The target is preprotein translocase subunit SecD from Pseudomonadota.

Target sequence: MKAQDLLPDNVNKGHFNNIEVRKGTVGAFLINAKVWLDSTSSTIQRHEAEQDIIEAIPALRALGLFDILDVREHALKALIQSQ

Starting nanobody, numbered sequentially along the chain: EVQLVESGGGVVQPGGSLRLSCAASGFIDSNSIMYWYRQAAGIERELIASILSSGSAGYVKSVKGRFTISRDNSENTMYLQMNSLRAEDTGLYYCAKRAVNSSAAASPGGPREYYWGQGTLVTVSS

Predicted starting complex, target first:
Amino acid sequence: MKAQDLLPDNVNKGHFNNIEVRKGTVGAFLINAKVWLDSTSSTIQRHEAEQDIIEAIPALRALGLFDILDVREHALKALIQSQ
Amino acid sequence: EVQLVESGGGVVQPGGSLRLSCAASGFIDSNSIMYWYRQAAGIERELIASILSSGSAGYVKSVKGRFTISRDNSENTMYLQMNSLRAEDTGLYYCAKRAVNSSAAASPGGPREYYWGQGTLVTVSS
């Protein structure tokens, strides 16, 4: 399966286990995680990244991301597990 | 539905202090981030401080060291202590809370949604 077969270029959302998932969800999670872990990020930037990470967790679980992959960064893993 | 009500605005002299409160009611997610914004005449609403449920506080440069955000999760209330007030701090102050009850599915890349209060007016004048 190619990415286009899952979500065509003109479709931004799909359903996985009855959860609506927007195109780019995994990419946005990774970007937010990098901001959240980066010691040079401002506190406000870290706050926004953390909330965006938390809000993405149901979609990431619906995709089965954490069934296949493990989070290496233990602080990030702890944040996800607390949700 | 979440309702946010600000209070504590008023008229103060430069160098003075005010304490704003934001009481949240309705269906409340205690884990969502809360904010203070302000809007001066002729300017777009600007973020000035944010606070996590853990109490971790962040500020923009213009207020850092003068303003303190805090929250009491057991009372669903957020505060803004404003010290060393200046004329440029004059404006309508809003509390905001990230909206989490719109869907269990997150939409990364989509707009963030917020609940807003009505605002409380702060006037700093001699």

All structures here are computed, so every effect on binding is a prediction rather than a measurement.

## Variant 1: I33L and S103G

Together, I33L in the binder's CDR1 and S103G in CDR3 are predicted to boost binding greatly. I33 rests against target helix residues H47 and Q51. Leucine keeps both contacts, reaches target E48 and adds a backbone hydrogen bond to Q51, while binder L52 gains contact with target E50. Position 103 has no lasting contact before or after. Leucine may fit the helix better, although the paired change leaves the credit uncertain. This variant becomes the parent sequence.

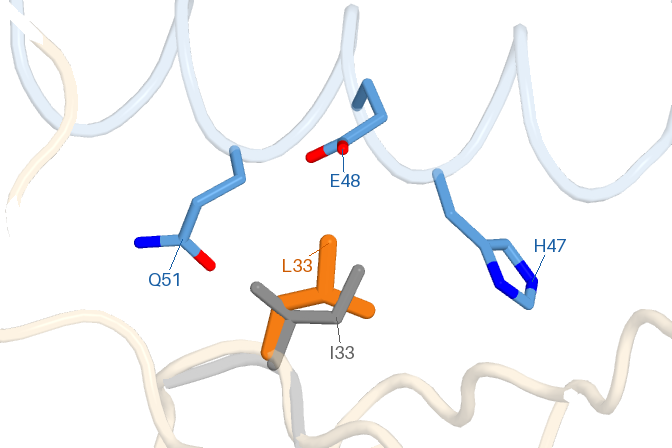
I33L beside target H47, E48 and Q51, with the old side chain gray, the new one orange and target residues blue. Dashes in these pictures mark polar contacts in a single prediction; the text counts only contacts that most of the models share.

## Variant 2: A104G

Predicted affinity holds roughly level with A104G in CDR3. The alanine only grazes target N18, I19 and E20, and glycine makes no persistent contact, so the methyl group appears to contribute little in this background. The parent sequence stays.

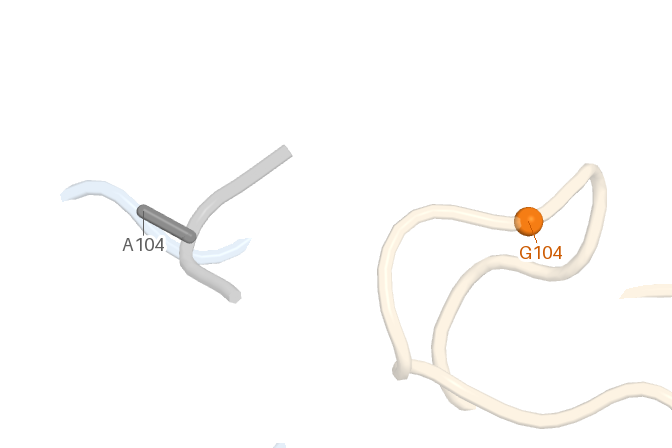
A104G, with the old binder laid onto the new pose and no target residue near enough to draw.

## Variant 3: L33D and R112L

The combination of L33D and R112L comes out far behind in the prediction. In the parent sequence, CDR3 residue R112 lies against target E48 and forms a salt bridge with D52. The variant cannot be placed reliably, so its contacts are unknown. Removing a positive charge and adding a negative one near an acidic helix are both plausible causes.

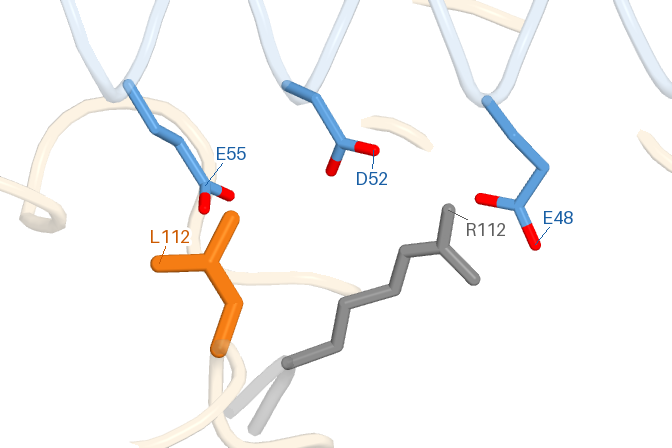
R112L laid onto the earlier design's pose, with target E48, D52 and E55.

## Variant 4: A105G

A105G leaves predicted binding about where it was. Neither residue at this CDR3 position holds a stable contact with the target, consistent with a dispensable side chain. The mutation is not carried forward.

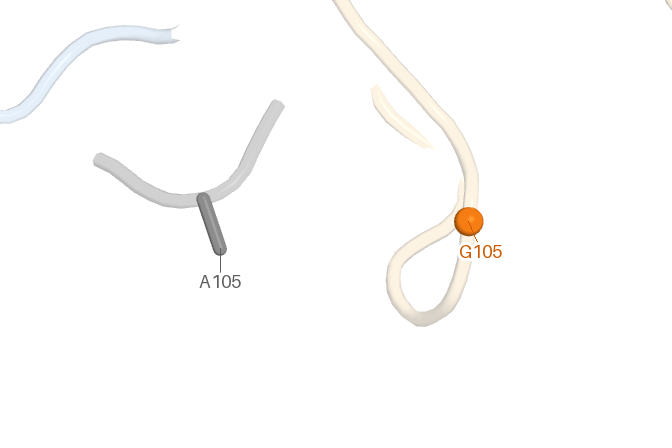
A105G, with the old binder superimposed on the new pose and no target residue within drawing range.

## Variant 5: P111L and R112S

With P111L and R112S in CDR3, predicted affinity falls steeply. P111 brushes target R22, and R112 engages target E48 and D52, but neither replacement maintains a contact. The pose shifts, and binder N31 gains a backbone hydrogen bond to target Q51. Losing the salt bridge to D52 probably hurts, though removing proline may also loosen the loop.

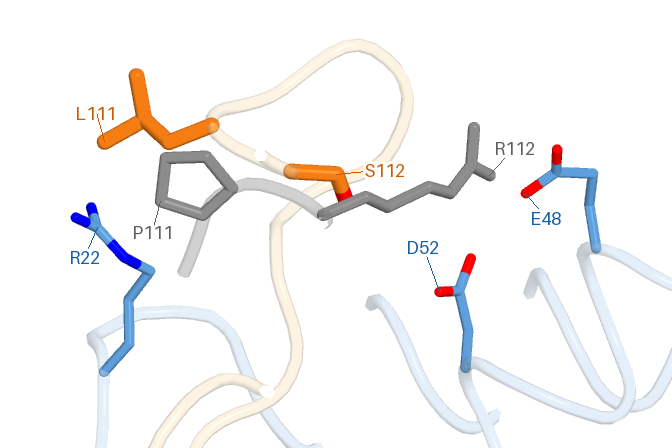
R112S and P111L with target R22, E48 and D52.

## Variant 6: A106L

A106L in CDR3 comes out ahead in the prediction. Alanine skims target E20, while leucine has no sustained contact of its own. The gains appear next door: binder A104 settles against target P58, and binder A105 forms a backbone-to-backbone hydrogen bond with target E55. Leucine may therefore act indirectly, favoring a loop shape that meets the helix. This variant becomes the parent sequence.

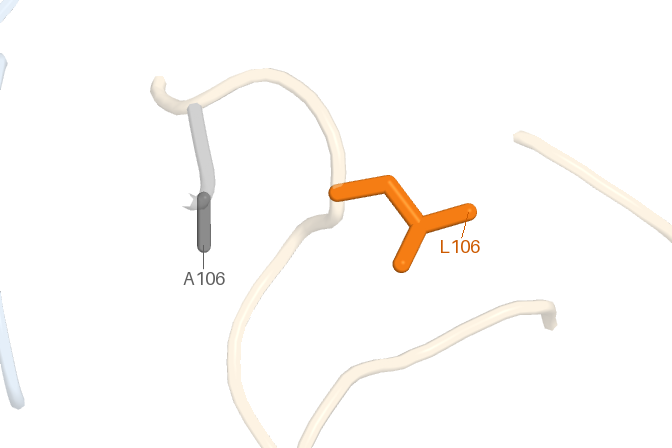
A106L, with the old binder overlaid on the new pose and no target residue close enough to show.

## Variant 7: S56N

The CDR2 mutation S56N is predicted to diminish binding sharply. Serine hydrogen-bonds to target H47 through both backbone and side chain, whereas asparagine keeps only the backbone bond. Binder A105 also loses its bond to target E55, and new contacts from binder S107 and P108 to target R22 and T25, respectively, do not compensate. The short reach of the serine hydroxyl seems to matter more than polarity alone.

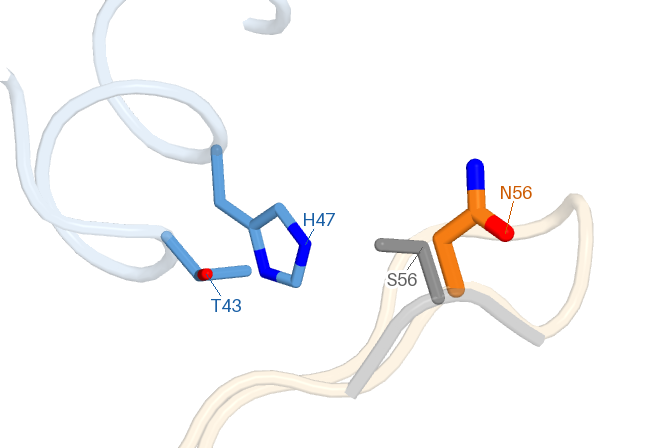
S56N with target T43 and H47.

## Variant 8: G58D and G103S

Predicted affinity falls a long way when G58D accompanies the reversion G103S. In the parent sequence, G58 in CDR2 lightly touches target T43, I44 and H47, as G103 does target I54 and E55. The variant yields no dependable binding geometry. Either added side chain could crowd the helix or restrict the binder's backbone, and their effects cannot be separated.

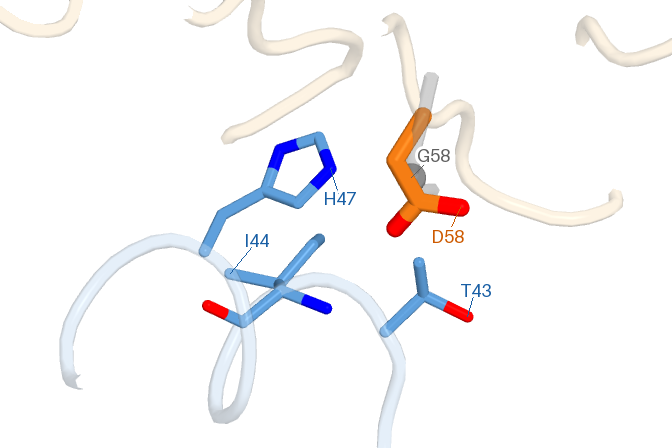
G58D with target T43, I44 and H47.

## Variant 9: R112K

R112K finishes far behind the parent sequence in the prediction. Lysine preserves the salt bridges to target E48 and D52 but loses arginine's packing against E48. The links from binder A104 and A105 to target P58 and E55 also disappear. Charge alone appears insufficient: arginine's broad, flat guanidinium group may supply a fit that also steadies CDR3.

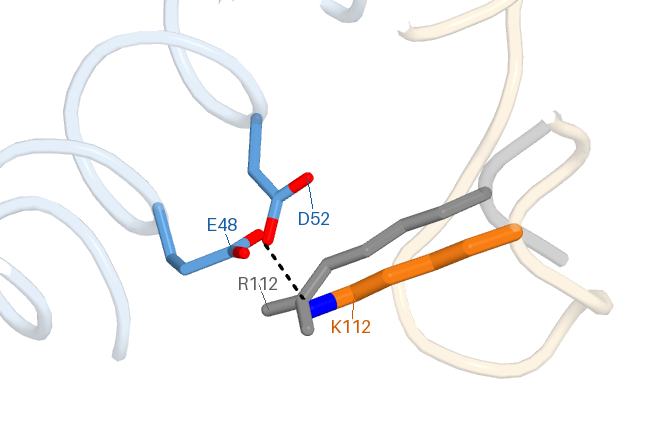
R112K with target E48 and D52.

## Variant 10: G58W

On its own, G58W is predicted to diminish binding severely. Glycine sits just within reach of target T43, I44 and H47, and with tryptophan the complex cannot be modeled confidently. A lack of room beside the helix would explain this result and would also fit the variant containing G58D.

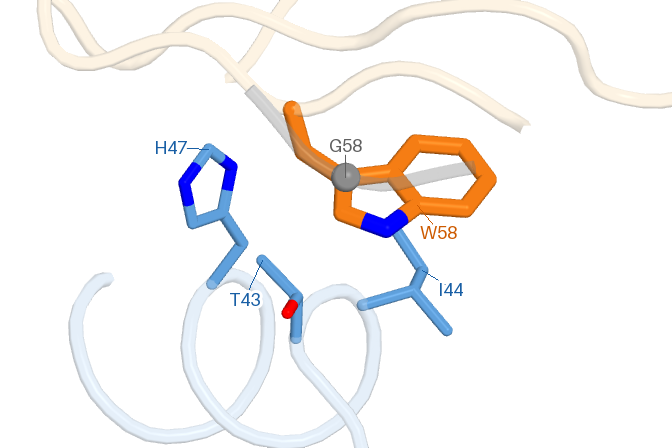
G58W beside target T43, I44 and H47.

## Variant 11: S56L

Predicted affinity falls heavily with S56L. Leucine lacks the hydroxyl through which serine bonds to target H47, and it needs more space. No trustworthy pose emerges, so the explanation remains an inference, but it agrees with the result for asparagine.

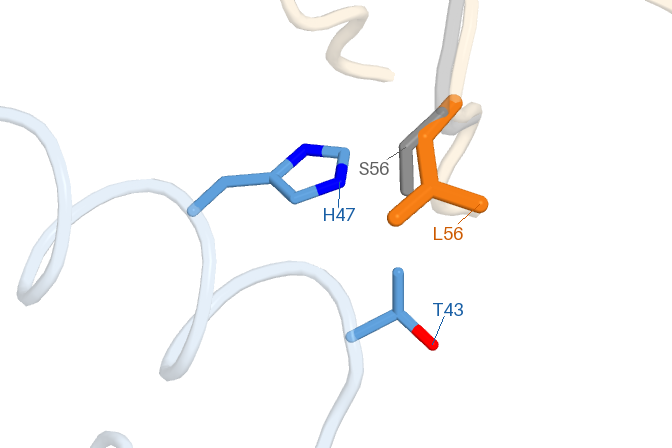
S56L beside target T43 and H47.

## Variant 12: P108S and G110A

Pairing P108S with G110A in CDR3 puts the variant far behind in the prediction. P108 rests against target E20, whereas serine only brushes target R22. Position 110 grazes R22 with either residue. Binder A104 and A105 lose their hold on target P58 and E55, suggesting that proline's rigidity, glycine's backbone freedom or both support the loop's shape.

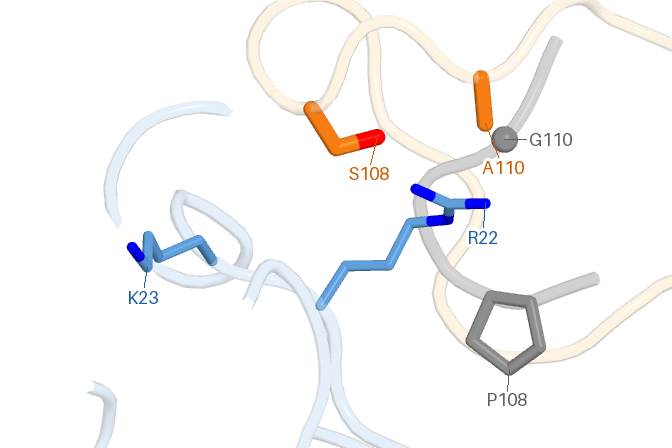
P108S and G110A near target R22 and K23, with the old binder laid onto the new pose.

## Variant 13: L33F and S107R

L33F and S107R together are predicted to diminish binding greatly. L33 nestles against target H47, E48 and Q51, while S107 in CDR3 has only glancing contact with target K13. The variant's placement is too uncertain to assign new contacts. Phenylalanine may be too bulky for the leucine site, but the arginine could also be responsible.

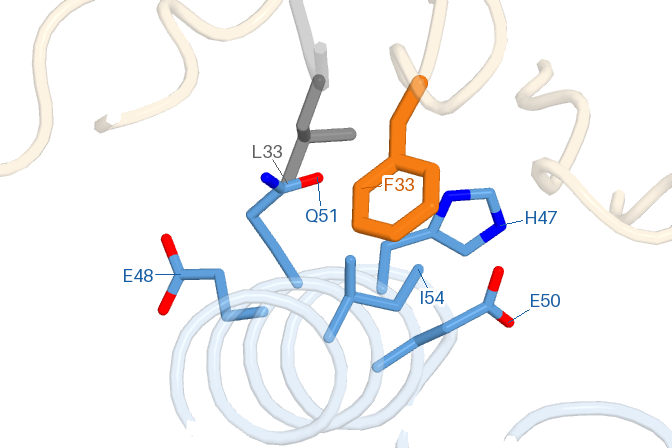
L33F with target H47, E48, E50, Q51 and I54.

## Variant 14: L33R and G110P

With L33R and G110P, predicted affinity falls drastically. The mutations replace the leucine against the target helix and the glycine near target R22, and no reliable complex results. Arginine may fit poorly despite the nearby acidic residues, or proline may force an unsuitable turn in CDR3.

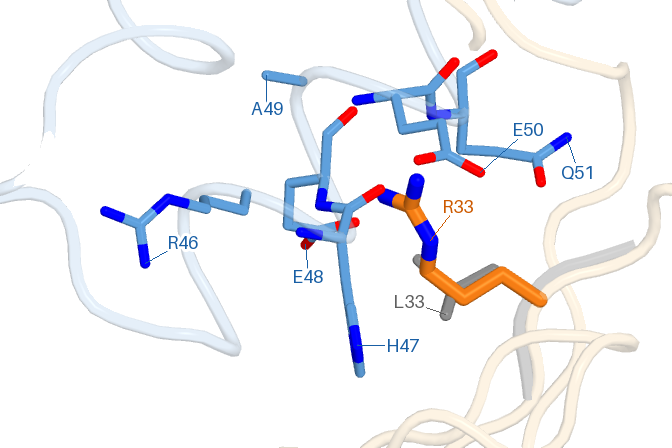
L33R laid onto the earlier design's pose, with target residues R46 through Q51.

## Variant 15: S56I and Y59W

The CDR2 pair S56I and Y59W comes out far behind in the prediction. Isoleucine retains only the backbone bond to target H47. Position 59 trades a faint contact with target I44 for a backbone hydrogen bond to T43. Binder A104 and A105 lose their helix contacts, and R112 its salt bridge to target E48. The missing hydroxyl fits the other results at position 56, though tryptophan may contribute.

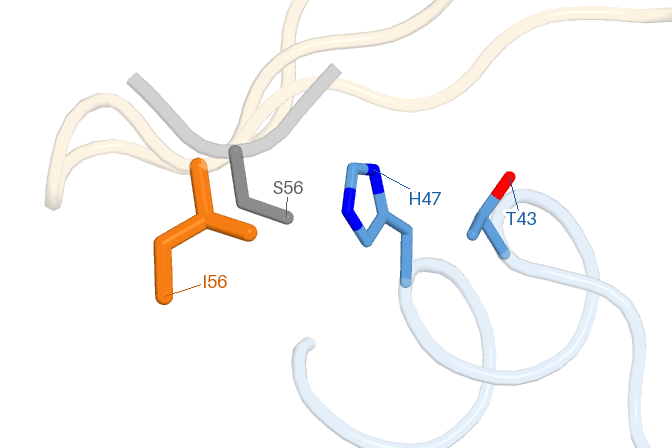
S56I with target T43 and H47.

## Variant 16: Y35R

Y35R in CDR1 is predicted to diminish binding by a wide margin. Tyrosine lies against target E48 and hydrogen-bonds to it, while arginine forms a salt bridge instead. Binder R98 then loses its own bridge to E48, though it gains packing against target E55. Binder L33 and A104 lose their packing against target E48 and P58, respectively. The new charge seems to disrupt a site where E48 already has partners.

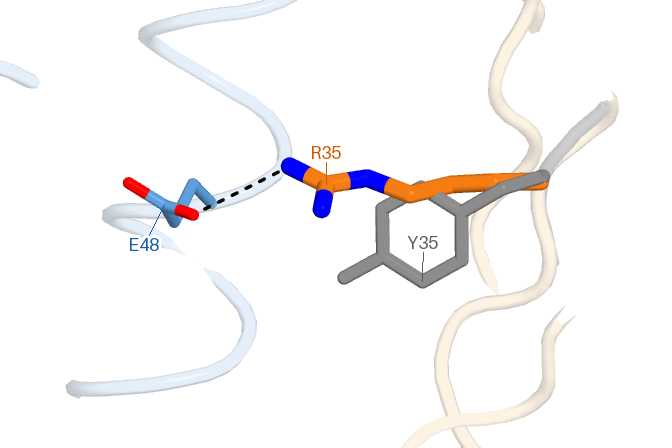
Y35R with target E48.

## Variant 17: L33I and A104G

Predicted affinity falls sharply when the reversion L33I is combined with A104G. Isoleucine still meets target H47 and Q51 but loses the E48 contact and the backbone bond to Q51. G104 gives up target P58 and only skims E55, to which binder A105 no longer bonds. A104G made little difference earlier, but that was before A104 reached P58, so either mutation could matter here.

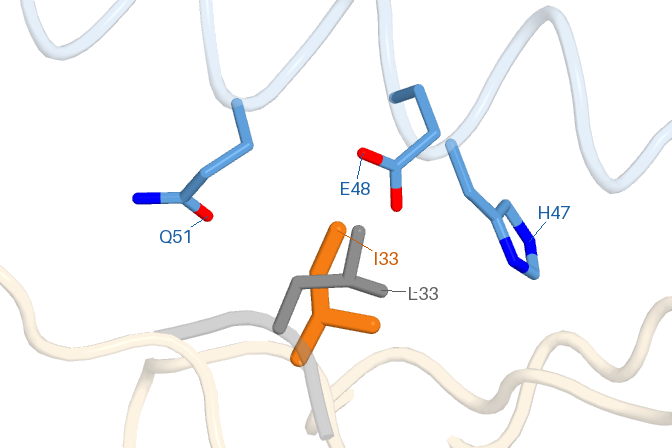
L33I with target H47, E48 and Q51.

## What the predictions favor

The best design overall is variant 6, carrying I33L, S103G and A106L. It comes out far ahead of the starting nanobody in the prediction, with moderate confidence in its modeled interface.

Final sequence: EVQLVESGGGVVQPGGSLRLSCAASGFIDSNSLMYWYRQAAGIERELIASILSSGSAGYVKSVKGRFTISRDNSENTMYLQMNSLRAEDTGLYYCAKRAVNSGAALSPGGPREYYWGQGTLVTVSS

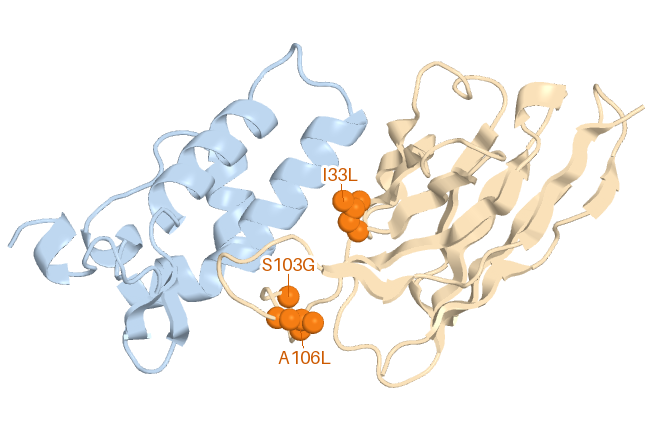
The whole final complex, with the target pale blue, the binder pale orange and side chains that differ from the start as orange spheres.

The predictions favor a close fit to the target helix from I44 to P58. Its acidic residues suit arginine at binder positions 98 and 112: both bridge to target E48 and D52, and R98 also reaches E55. Binder Y35 adds a neutral hydrogen-bonding partner for E48. Binder leucines 33, 47 and 52 supply packing along the helix, while the small hydroxyl side chains of S50 and S56 bond to target H47. Of these, positions 47, 50, 52 and 98 are never mutated, so their roles rest on modeled contacts alone.

In CDR3, the predictions favor a loop that brings A104 to target P58 and both V100 and the A105 backbone to target E55. L106 appears to encourage this arrangement, possibly with help from P108 and G110.

They disfavor larger residues at binder positions 56 and 58, arginine at 35, and even the conservative swap to lysine at 112. Charged or aromatic residues at 33 also look unpromising, though that evidence comes only from paired mutations.